# Tuning a minibinder against a MarR family transcriptional regulator

The target is a MarR family transcriptional regulator: MTGAPSDPPTDPAARPAGPPTDPAGESLAELFWAVARRLRHQSRRTLEPWDVNPGHARALAVLTRHGAMRLSALAEHLHIAPRSTTEVVDGLEERGLVARRPDPADRRATLVEPTDEGTRVGAAIRTARAAEAERFFGHLSPTDHADLTRILRTLRD

The starting binder: SKEIPRRYTAALDEALEEKNLEKFAAIDAGFYKYLRENGLLTEETIEALLFYLDKADEVEEELKAAQ

Structure prediction before any mutation:
């Protein structure tokens, strides 16, 4: 169940120590969440050199891929609310990574576009995230990698 | 459609403004279920779900720090 909030422990008394699924006493679900947390933490750390969060990085990627667009179009690409889109763009603009300008076709509309620095940072982030993924999963044999991919798709679907 | 994601994302924003994590969790689960059942789980919609989870984590840390 991707995207659901992490389940907090529901009942400590109902969760026996050392369930029969794992020699270390961890259930498969606990292991799964531990790996997911580690991956998410690494993704945030990868962005630290640029002082951006994942939302900033995602919006910058959309803008560098598609070019200048209205704030409303960016919100549609990101599938987040207009207020959240404005907050993300504000953060990117404050960092010099994007700029706003009036849409020449409708001056009441605002276009957002990457700056030269934003384009450079967007490319650097894409490279850093690809390298992170290679490092995180690179310890798996090709067979284990293929098996894990198949298993995760089964659980996601 | 764009209309349906806007209902969910507007509700998630509202719950986060209220700092109501129980309400947020219920709406988040409904949003995920809707996307899955309608074949709308894409890389883009999954990233949107993760965006809101990150905001919820920030609210949770803020609430813990206020104690």
């Amino acid at each position: 169940m991707t995207g659901a909030p992490s389940d907090p422990p529901t009942d400590p008394a109902a969760r026996p120590a050392g369930p029969p699924t794992d020699p270390a006493g961890e259930s498969l679900a606990e292991l799964f969440w531990a790996v997911a947390r580690r991956l998410r933490h690494q993704s945030r750390r990868t962005l630290e050199p640029w002082d951006v969060n994942p939302g900033h990085a995602r919006a910058l990627a959309v803008l560098t891929r598609h070019g200048a667009m209205r704030l409303s179009a960016l919100a549609e690409h990101l599938h987040i609310a207009p207020r959240s889109t404005t907050e993300v763009v504000d953060g990117l603009e404050e960092r010099g990574l994007v700029a706003r300008r009036p849409d020449p076709a409708d001056r009441r509309a605002t276009l957002v576009e990457p700056t030269d620095e934003g384009t450079r940072v967007g490319a650097a982030i894409r490279t850093a995230r690809a390298a992170e993924a290679e490092r995180f999963f690179g310890h798996l044999s090709p067979t284990d990698h293929a098996d894990l991919t198949r298993i995760l798709r089964t659980l996601r679907d | 459609s764009k209309e349906i994601p806007r209902r969910y994302t507007a509700a998630l924003d509202e719950a986060l403004e209220e700092k109501n994590l129980e309400k947020f969790a219920a709406i988040d689960a409904g949003f995920y279920k809707y996307l899955r059942e309608n074949g709308l789980l894409t890389e883009e919609t999954i990233e949107a779900l993760l965006f809101y989870l990150d905001k919820a984590d920030e609210v949770e840390e803020e609430l813990k720090a206020a104690q």

All structures and binding outcomes here are computer predictions rather than measurements.

## Trial 1: E17→R

Applied to the starting design, E17→R is predicted to strongly disfavor binding. E17, on the binder's first helix, rests against target R83 and forms a salt bridge with it. Arginine puts two positive charges together, which may explain why no reliable complex emerges. The swap is dropped.

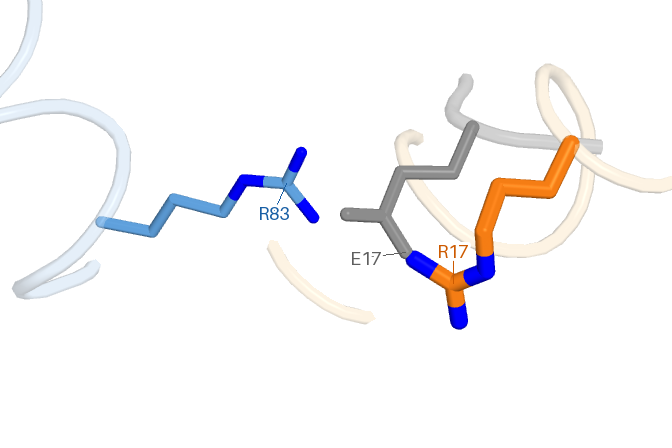
E17→R overlaid on the earlier pose near target R83, with the old side chain gray, the new one orange and target residues blue. Each close-up shows one of several predicted models, with close polar atoms joined by dashes; the text follows the consensus of the predictions, so the two can differ.

## Trial 2: E17→R + E22→V + F31→Y

With E17→R + E22→V + F31→Y in place, predicted binding rises. R17 lies against target R83 despite their like charges. On the binder's second helix, position 22 makes no lasting target contact before or after, while Y31 newly grazes target H79. Since E17→R alone fares badly, one or both companions presumably compensate, though the contacts do not show how. This becomes the running best.

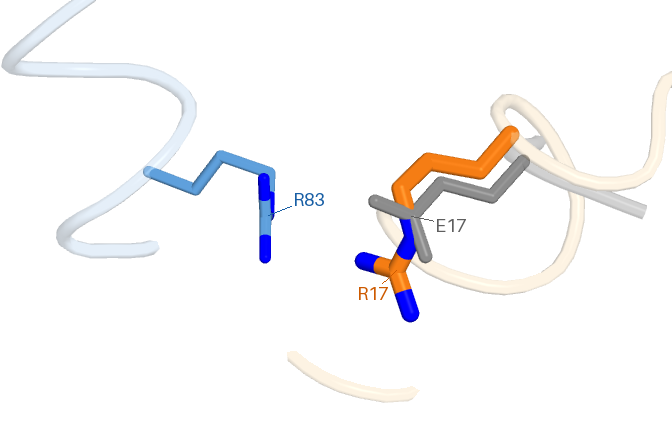
E17→R beside target R83.

## Trial 3: Y52→L

The expected effect of Y52→L on affinity is severely detrimental. Y52, on the binder's third helix, sits against target I80 and hydrogen-bonds to the backbone of target A81. Leucine is hydrophobic but has neither ring nor hydroxyl, and the binder finds no convincing position. Y52 stays.

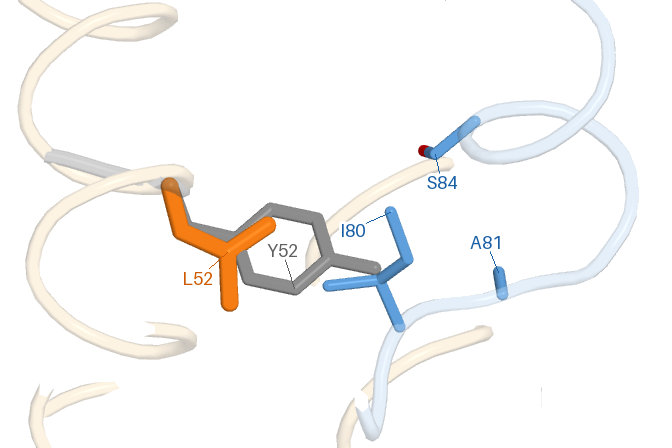
Y52→L overlaid on the earlier pose, with target I80, A81 and S84.

## Trial 4: Y52→P

Y52→P on the binder sends predicted binding far below the running best. Proline cannot reproduce tyrosine's contacts with target I80 and A81, and it also tends to break helices. Again no dependable complex forms, suggesting that the tyrosine itself matters, and it is kept.

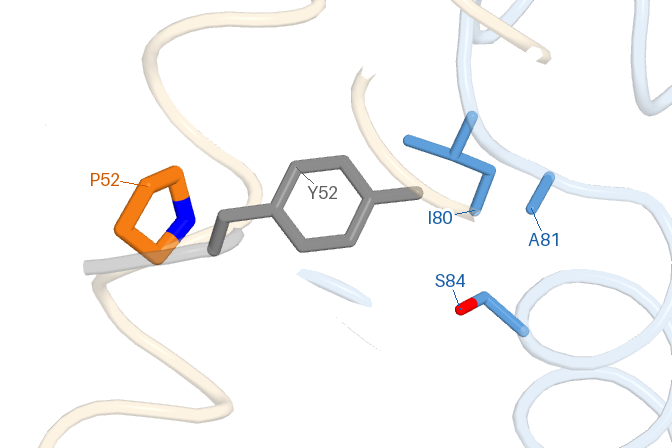
Y52→P overlaid on the earlier pose, with target I80, A81 and S84.

## Trial 5: Y8→F

Once Y8→F is introduced, the design is predicted to bind about as tightly as before. Neither ring makes sustained contact with the target, so the hydroxyl seems dispensable here. The swap is not carried forward.

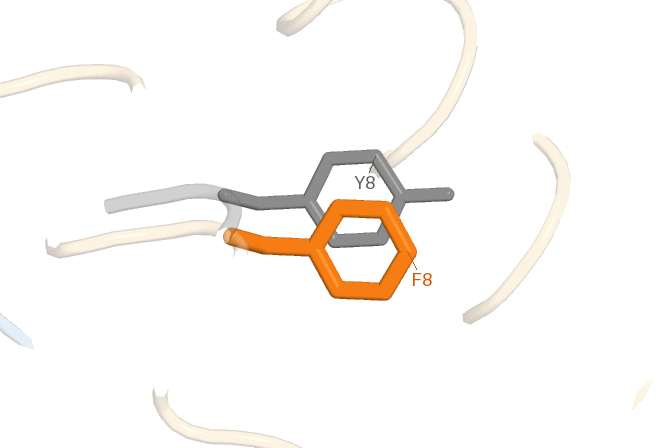
Y8→F, with no target residue close enough to draw.

## Trial 6: A48→F

Applied to the running best, A48→F strongly disfavors modelled binding. The binder's small alanine nestles against target H79. A phenyl ring probably cannot fit where the chains approach so closely, and the variant has no credible docking. It is discarded.

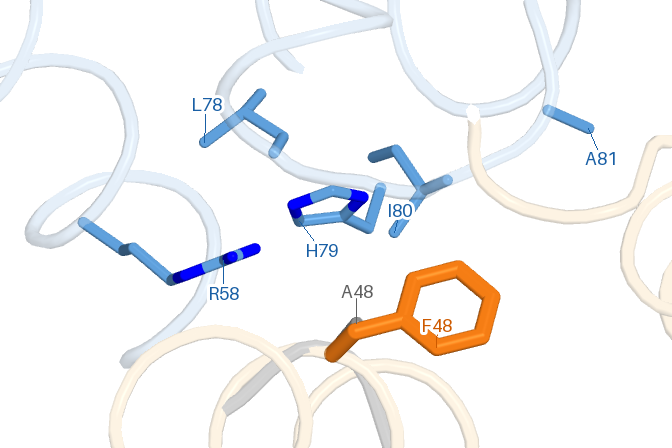
A48→F overlaid on the earlier pose, with target R58, L78, H79, I80 and A81.

## Trial 7: I4→T

With I4→T in place, predicted binding rises sharply. Binder I4 leans on target H79, whereas the smaller, more polar threonine has no persistent contact. Elsewhere, binder E44 now meets H79 and binder Y52 gains a hydrogen bond to target S84, although binder D13 nears the like-charged target E87. Shedding bulk may let the binder settle better. This is the new running best.

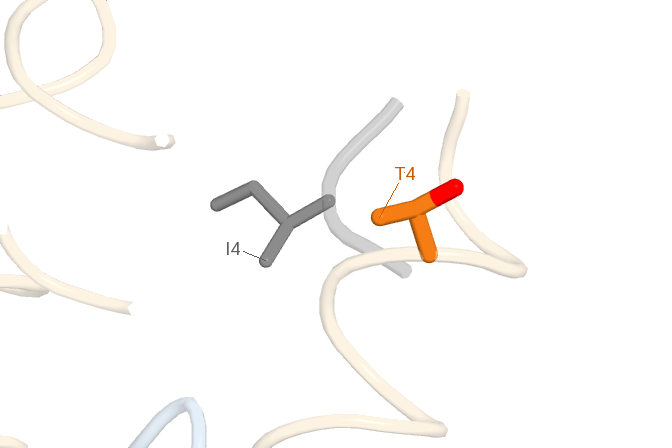
I4→T, with the old binder overlaid on the new pose and no target residue close enough to draw.

## Trial 8: P5→I

The expected effect of P5→I on affinity is detrimental. Proline has no regular target contact, and isoleucine only brushes target H79. Meanwhile binder Y52 stops packing against target S84, and binder D54 loses its salt bridge to target R44. These losses plausibly outweigh so faint a gain, and P5 stays.

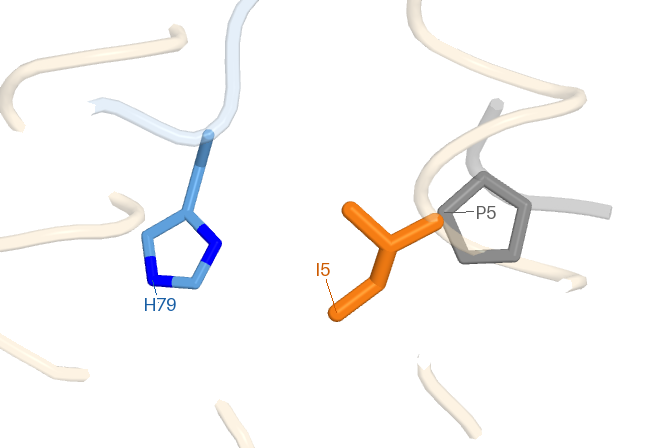
P5→I beside target H79.

## Trial 9: L50→F

L50→F on the binder takes computed binding far below the running best. Neither side chain steadily engages the target, yet binder T9 loses its packing against target I80, and binder Y52 its hydrogen bond to target S84. The larger ring may disturb how the binder's helices fit together. L50 is retained.

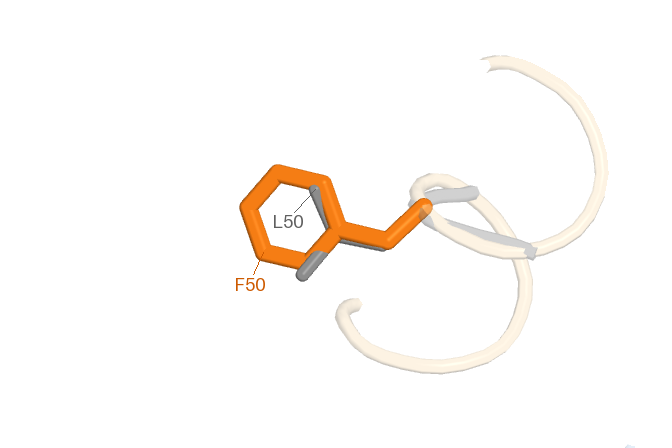
L50→F, with no target residue close enough to draw.

## Trial 10: D13→E + F51→Y + L53→I

Once D13→E + F51→Y + L53→I is introduced, the design becomes a much weaker predicted binder. Binder position 13 still hydrogen-bonds to target S84 but loses its salt bridge to target R83. Binder F51 covers target G55, I80, S84 and V88; tyrosine brings a hydroxyl to this largely nonpolar patch and loses G55. Position 53 stays out of steady contact, and binder Y52 loses its bond to S84. No single swap can be blamed, and none is kept.

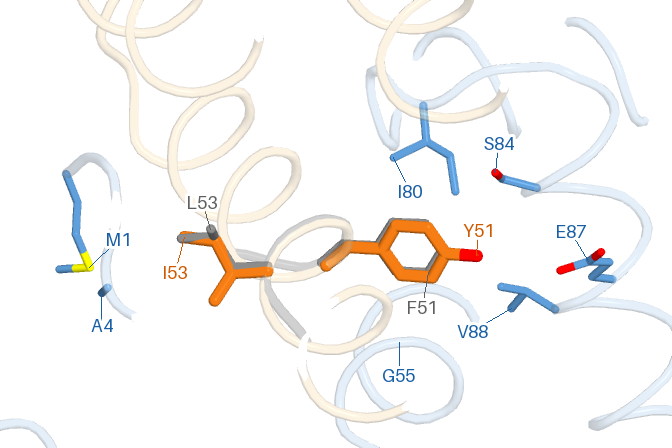
F51→Y and L53→I, with target residues including G55, I80, S84, E87 and V88.

## Trial 11: F51→S

Applied to the running best, F51→S is predicted to heavily disfavor binding. Small, polar serine presumably leaves empty the space that the ring fills among target G55, I80, S84 and V88. No trustworthy pose results, and F51 stays.

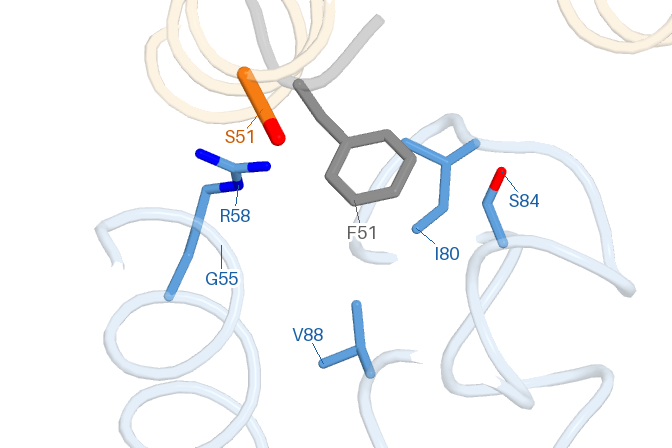
F51→S, with target G55, R58, I80, S84 and V88.

## Trial 12: D13→S

With D13→S in place, predicted binding stays roughly level. Aspartate touches target A81, forms a salt bridge with target R83 and hydrogen-bonds to target S84, while serine only skims all three. Aspartate also sits near the negative target E87, so relief from repulsion may offset the lost bonds. The running best keeps D13.

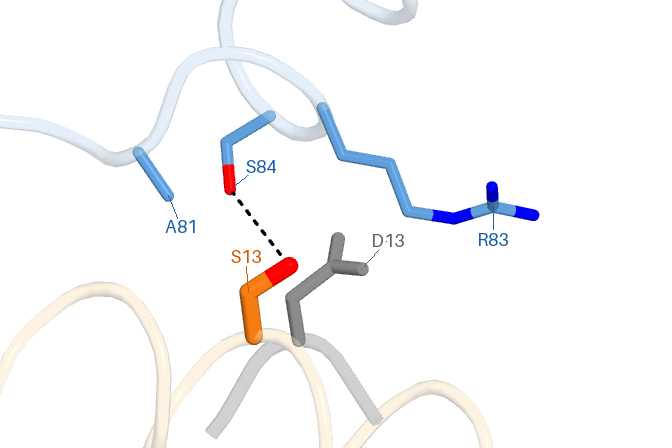
D13→S, with target A81, R83 and S84.

## Trial 13: L53→F

The expected effect of L53→F on affinity is detrimental. Neither residue holds a target contact, but binder Y52 lets go of target S84, and binder Y32 loses a hydrogen bond to the backbone of target R156. Added bulk seems to act indirectly, as at position 50. The swap is dropped.

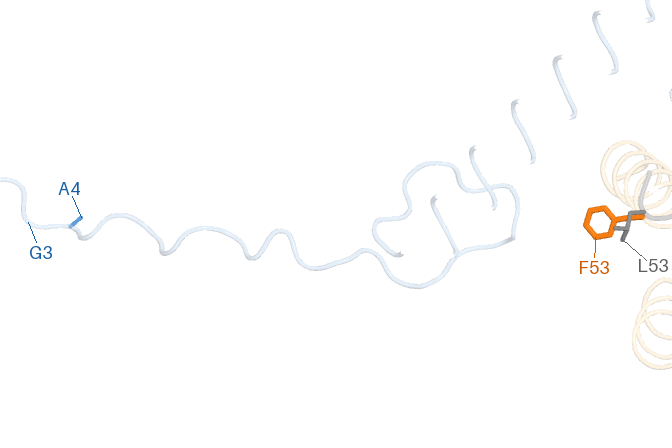
L53→F, with target G3 and A4.

## Trial 14: I46→F

I46→F on the binder brings predicted binding down relative to the running best. Isoleucine lightly touches target R156. With phenylalanine that contact disappears, along with binder Y32's hydrogen bond to the R156 backbone, which suggests that this part of the interface loosens. I46 stays.

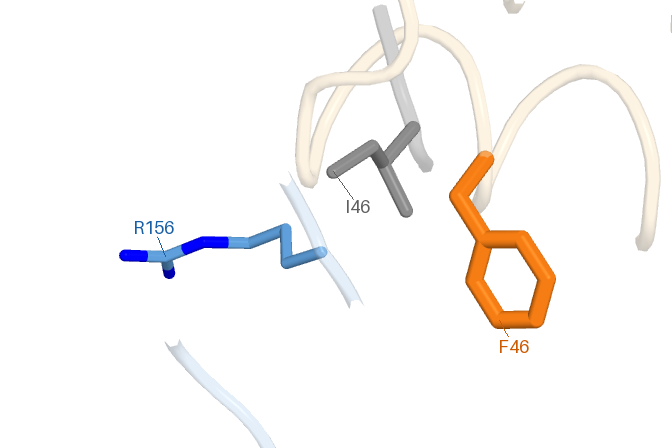
I46→F near target R156.

## Trial 15: F51→T

Once F51→T is introduced, the design is expected to bind far more weakly. Threonine has one more methyl than serine but is probably still too small to replace the ring against target G55, I80, S84 and V88. The binder cannot be placed reliably, and F51 remains.

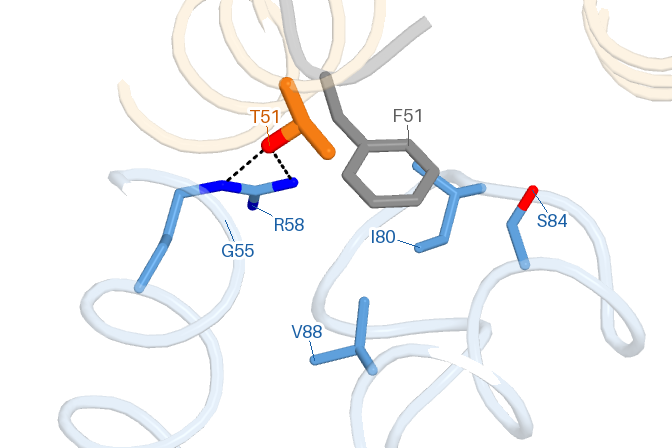
F51→T, with target G55, R58, I80, S84 and V88.

## Trial 16: A48→G

Applied to the running best, A48→G favors predicted binding. Alanine presses on target H79, whereas glycine lightly meets target R58, L78, H79 and I80. Binder E44 leaves H79, but two salt bridges appear: binder E14 with target R83, and binder R17 with target E87. Glycine usually costs helix stability, yet the contrast with phenylalanine suggests that room matters more here. This becomes the running best.

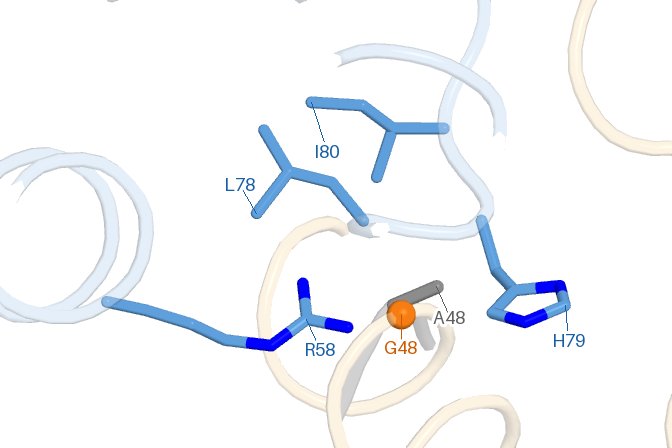
A48→G, with target R58, L78, H79 and I80.

## Trial 17: D13→T + Y32→E + Y52→W

With D13→T + Y32→E + Y52→W in place, modelled binding falls steeply. Beforehand, D13 bonds to target R83 and S84, Y32 to target R156, and Y52 to target A81 and S84. The swaps remove D13's charge and both tyrosine hydroxyls, and no convincing complex remains. Their effects cannot be separated, and all are discarded.

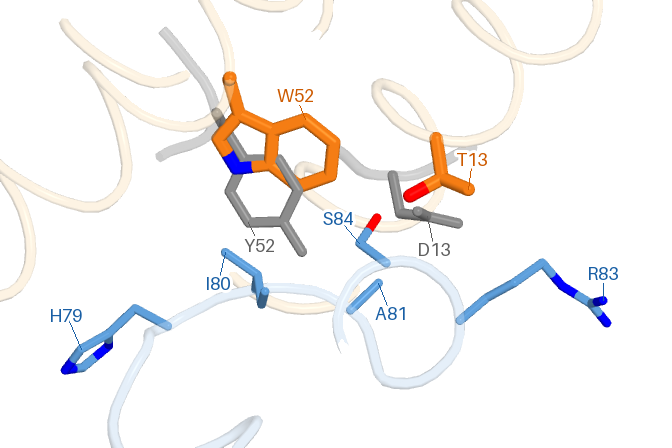
Y52→W and D13→T, with target H79, I80, A81, R83 and S84.

## Trial 18: T9→W + E14→W + I46→W

The expected effect of T9→W + E14→W + I46→W on affinity is severely detrimental. W9 keeps threonine's contacts with target I80 and A81 and adds target E76 and H79. W14 trades a salt bridge with target R83 for packing, while W46 loses contact with target R156 and binder Y32 its hydrogen bond there. The binder shifts, perhaps to accommodate the combined bulk. None of the swaps is kept.

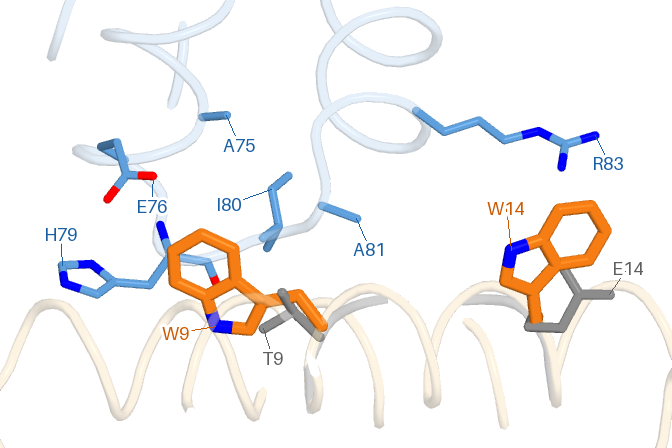
T9→W and E14→W, with the old binder overlaid on the new pose near target E76, H79, I80, A81 and R83.

## The final design: I4→T + E17→R + E22→V + F31→Y + A48→G

The best design comes from trial 16. Its interface is modelled with confidence, and it is predicted to bind far better than the start.

Its sequence: SKETPRRYTAALDEALREKNLVKFAAIDAGYYKYLRENGLLTEETIEGLLFYLDKADEVEEELKAAQ

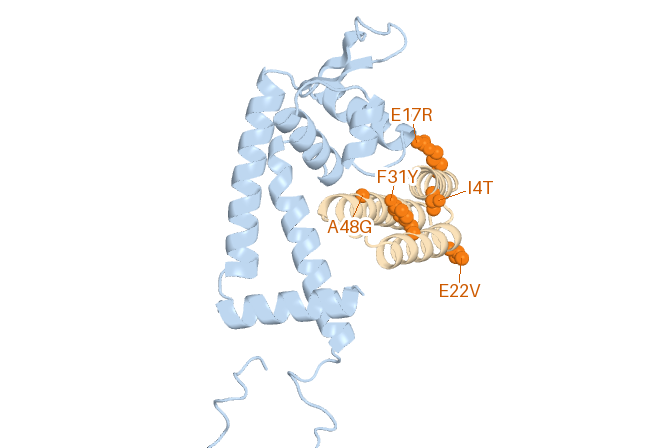
The final complex, with the target pale blue, the binder pale orange and side chains that differ from the start as orange spheres.

## What this target wants from a binder

The predictions favor two aromatic anchors on the binder's third helix: phenylalanine at 51 over target G55, I80, S84 and V88, and tyrosine at 52 against target I80, hydrogen-bonded to target A81 and S84. Near target H79 they favor less bulk, with glycine at binder position 48 and threonine at 4.

Charge pairs surround this center in the favored model. Binder R6 meets target E76, binder D13 and E14 meet target R83, binder R17 and K55 meet target E87, and binder D54 and D57 meet target R40. Most are untested individually; D13 can give way to serine, and R17 is accepted only alongside V22 and Y31. Binder Y32 and I46 add a hold on target R156.

The predictions argue against replacing either anchor, putting isoleucine at binder position 5, or placing phenylalanine at 46, 48, 50 or 53, even where that side chain makes no steady contact with the target.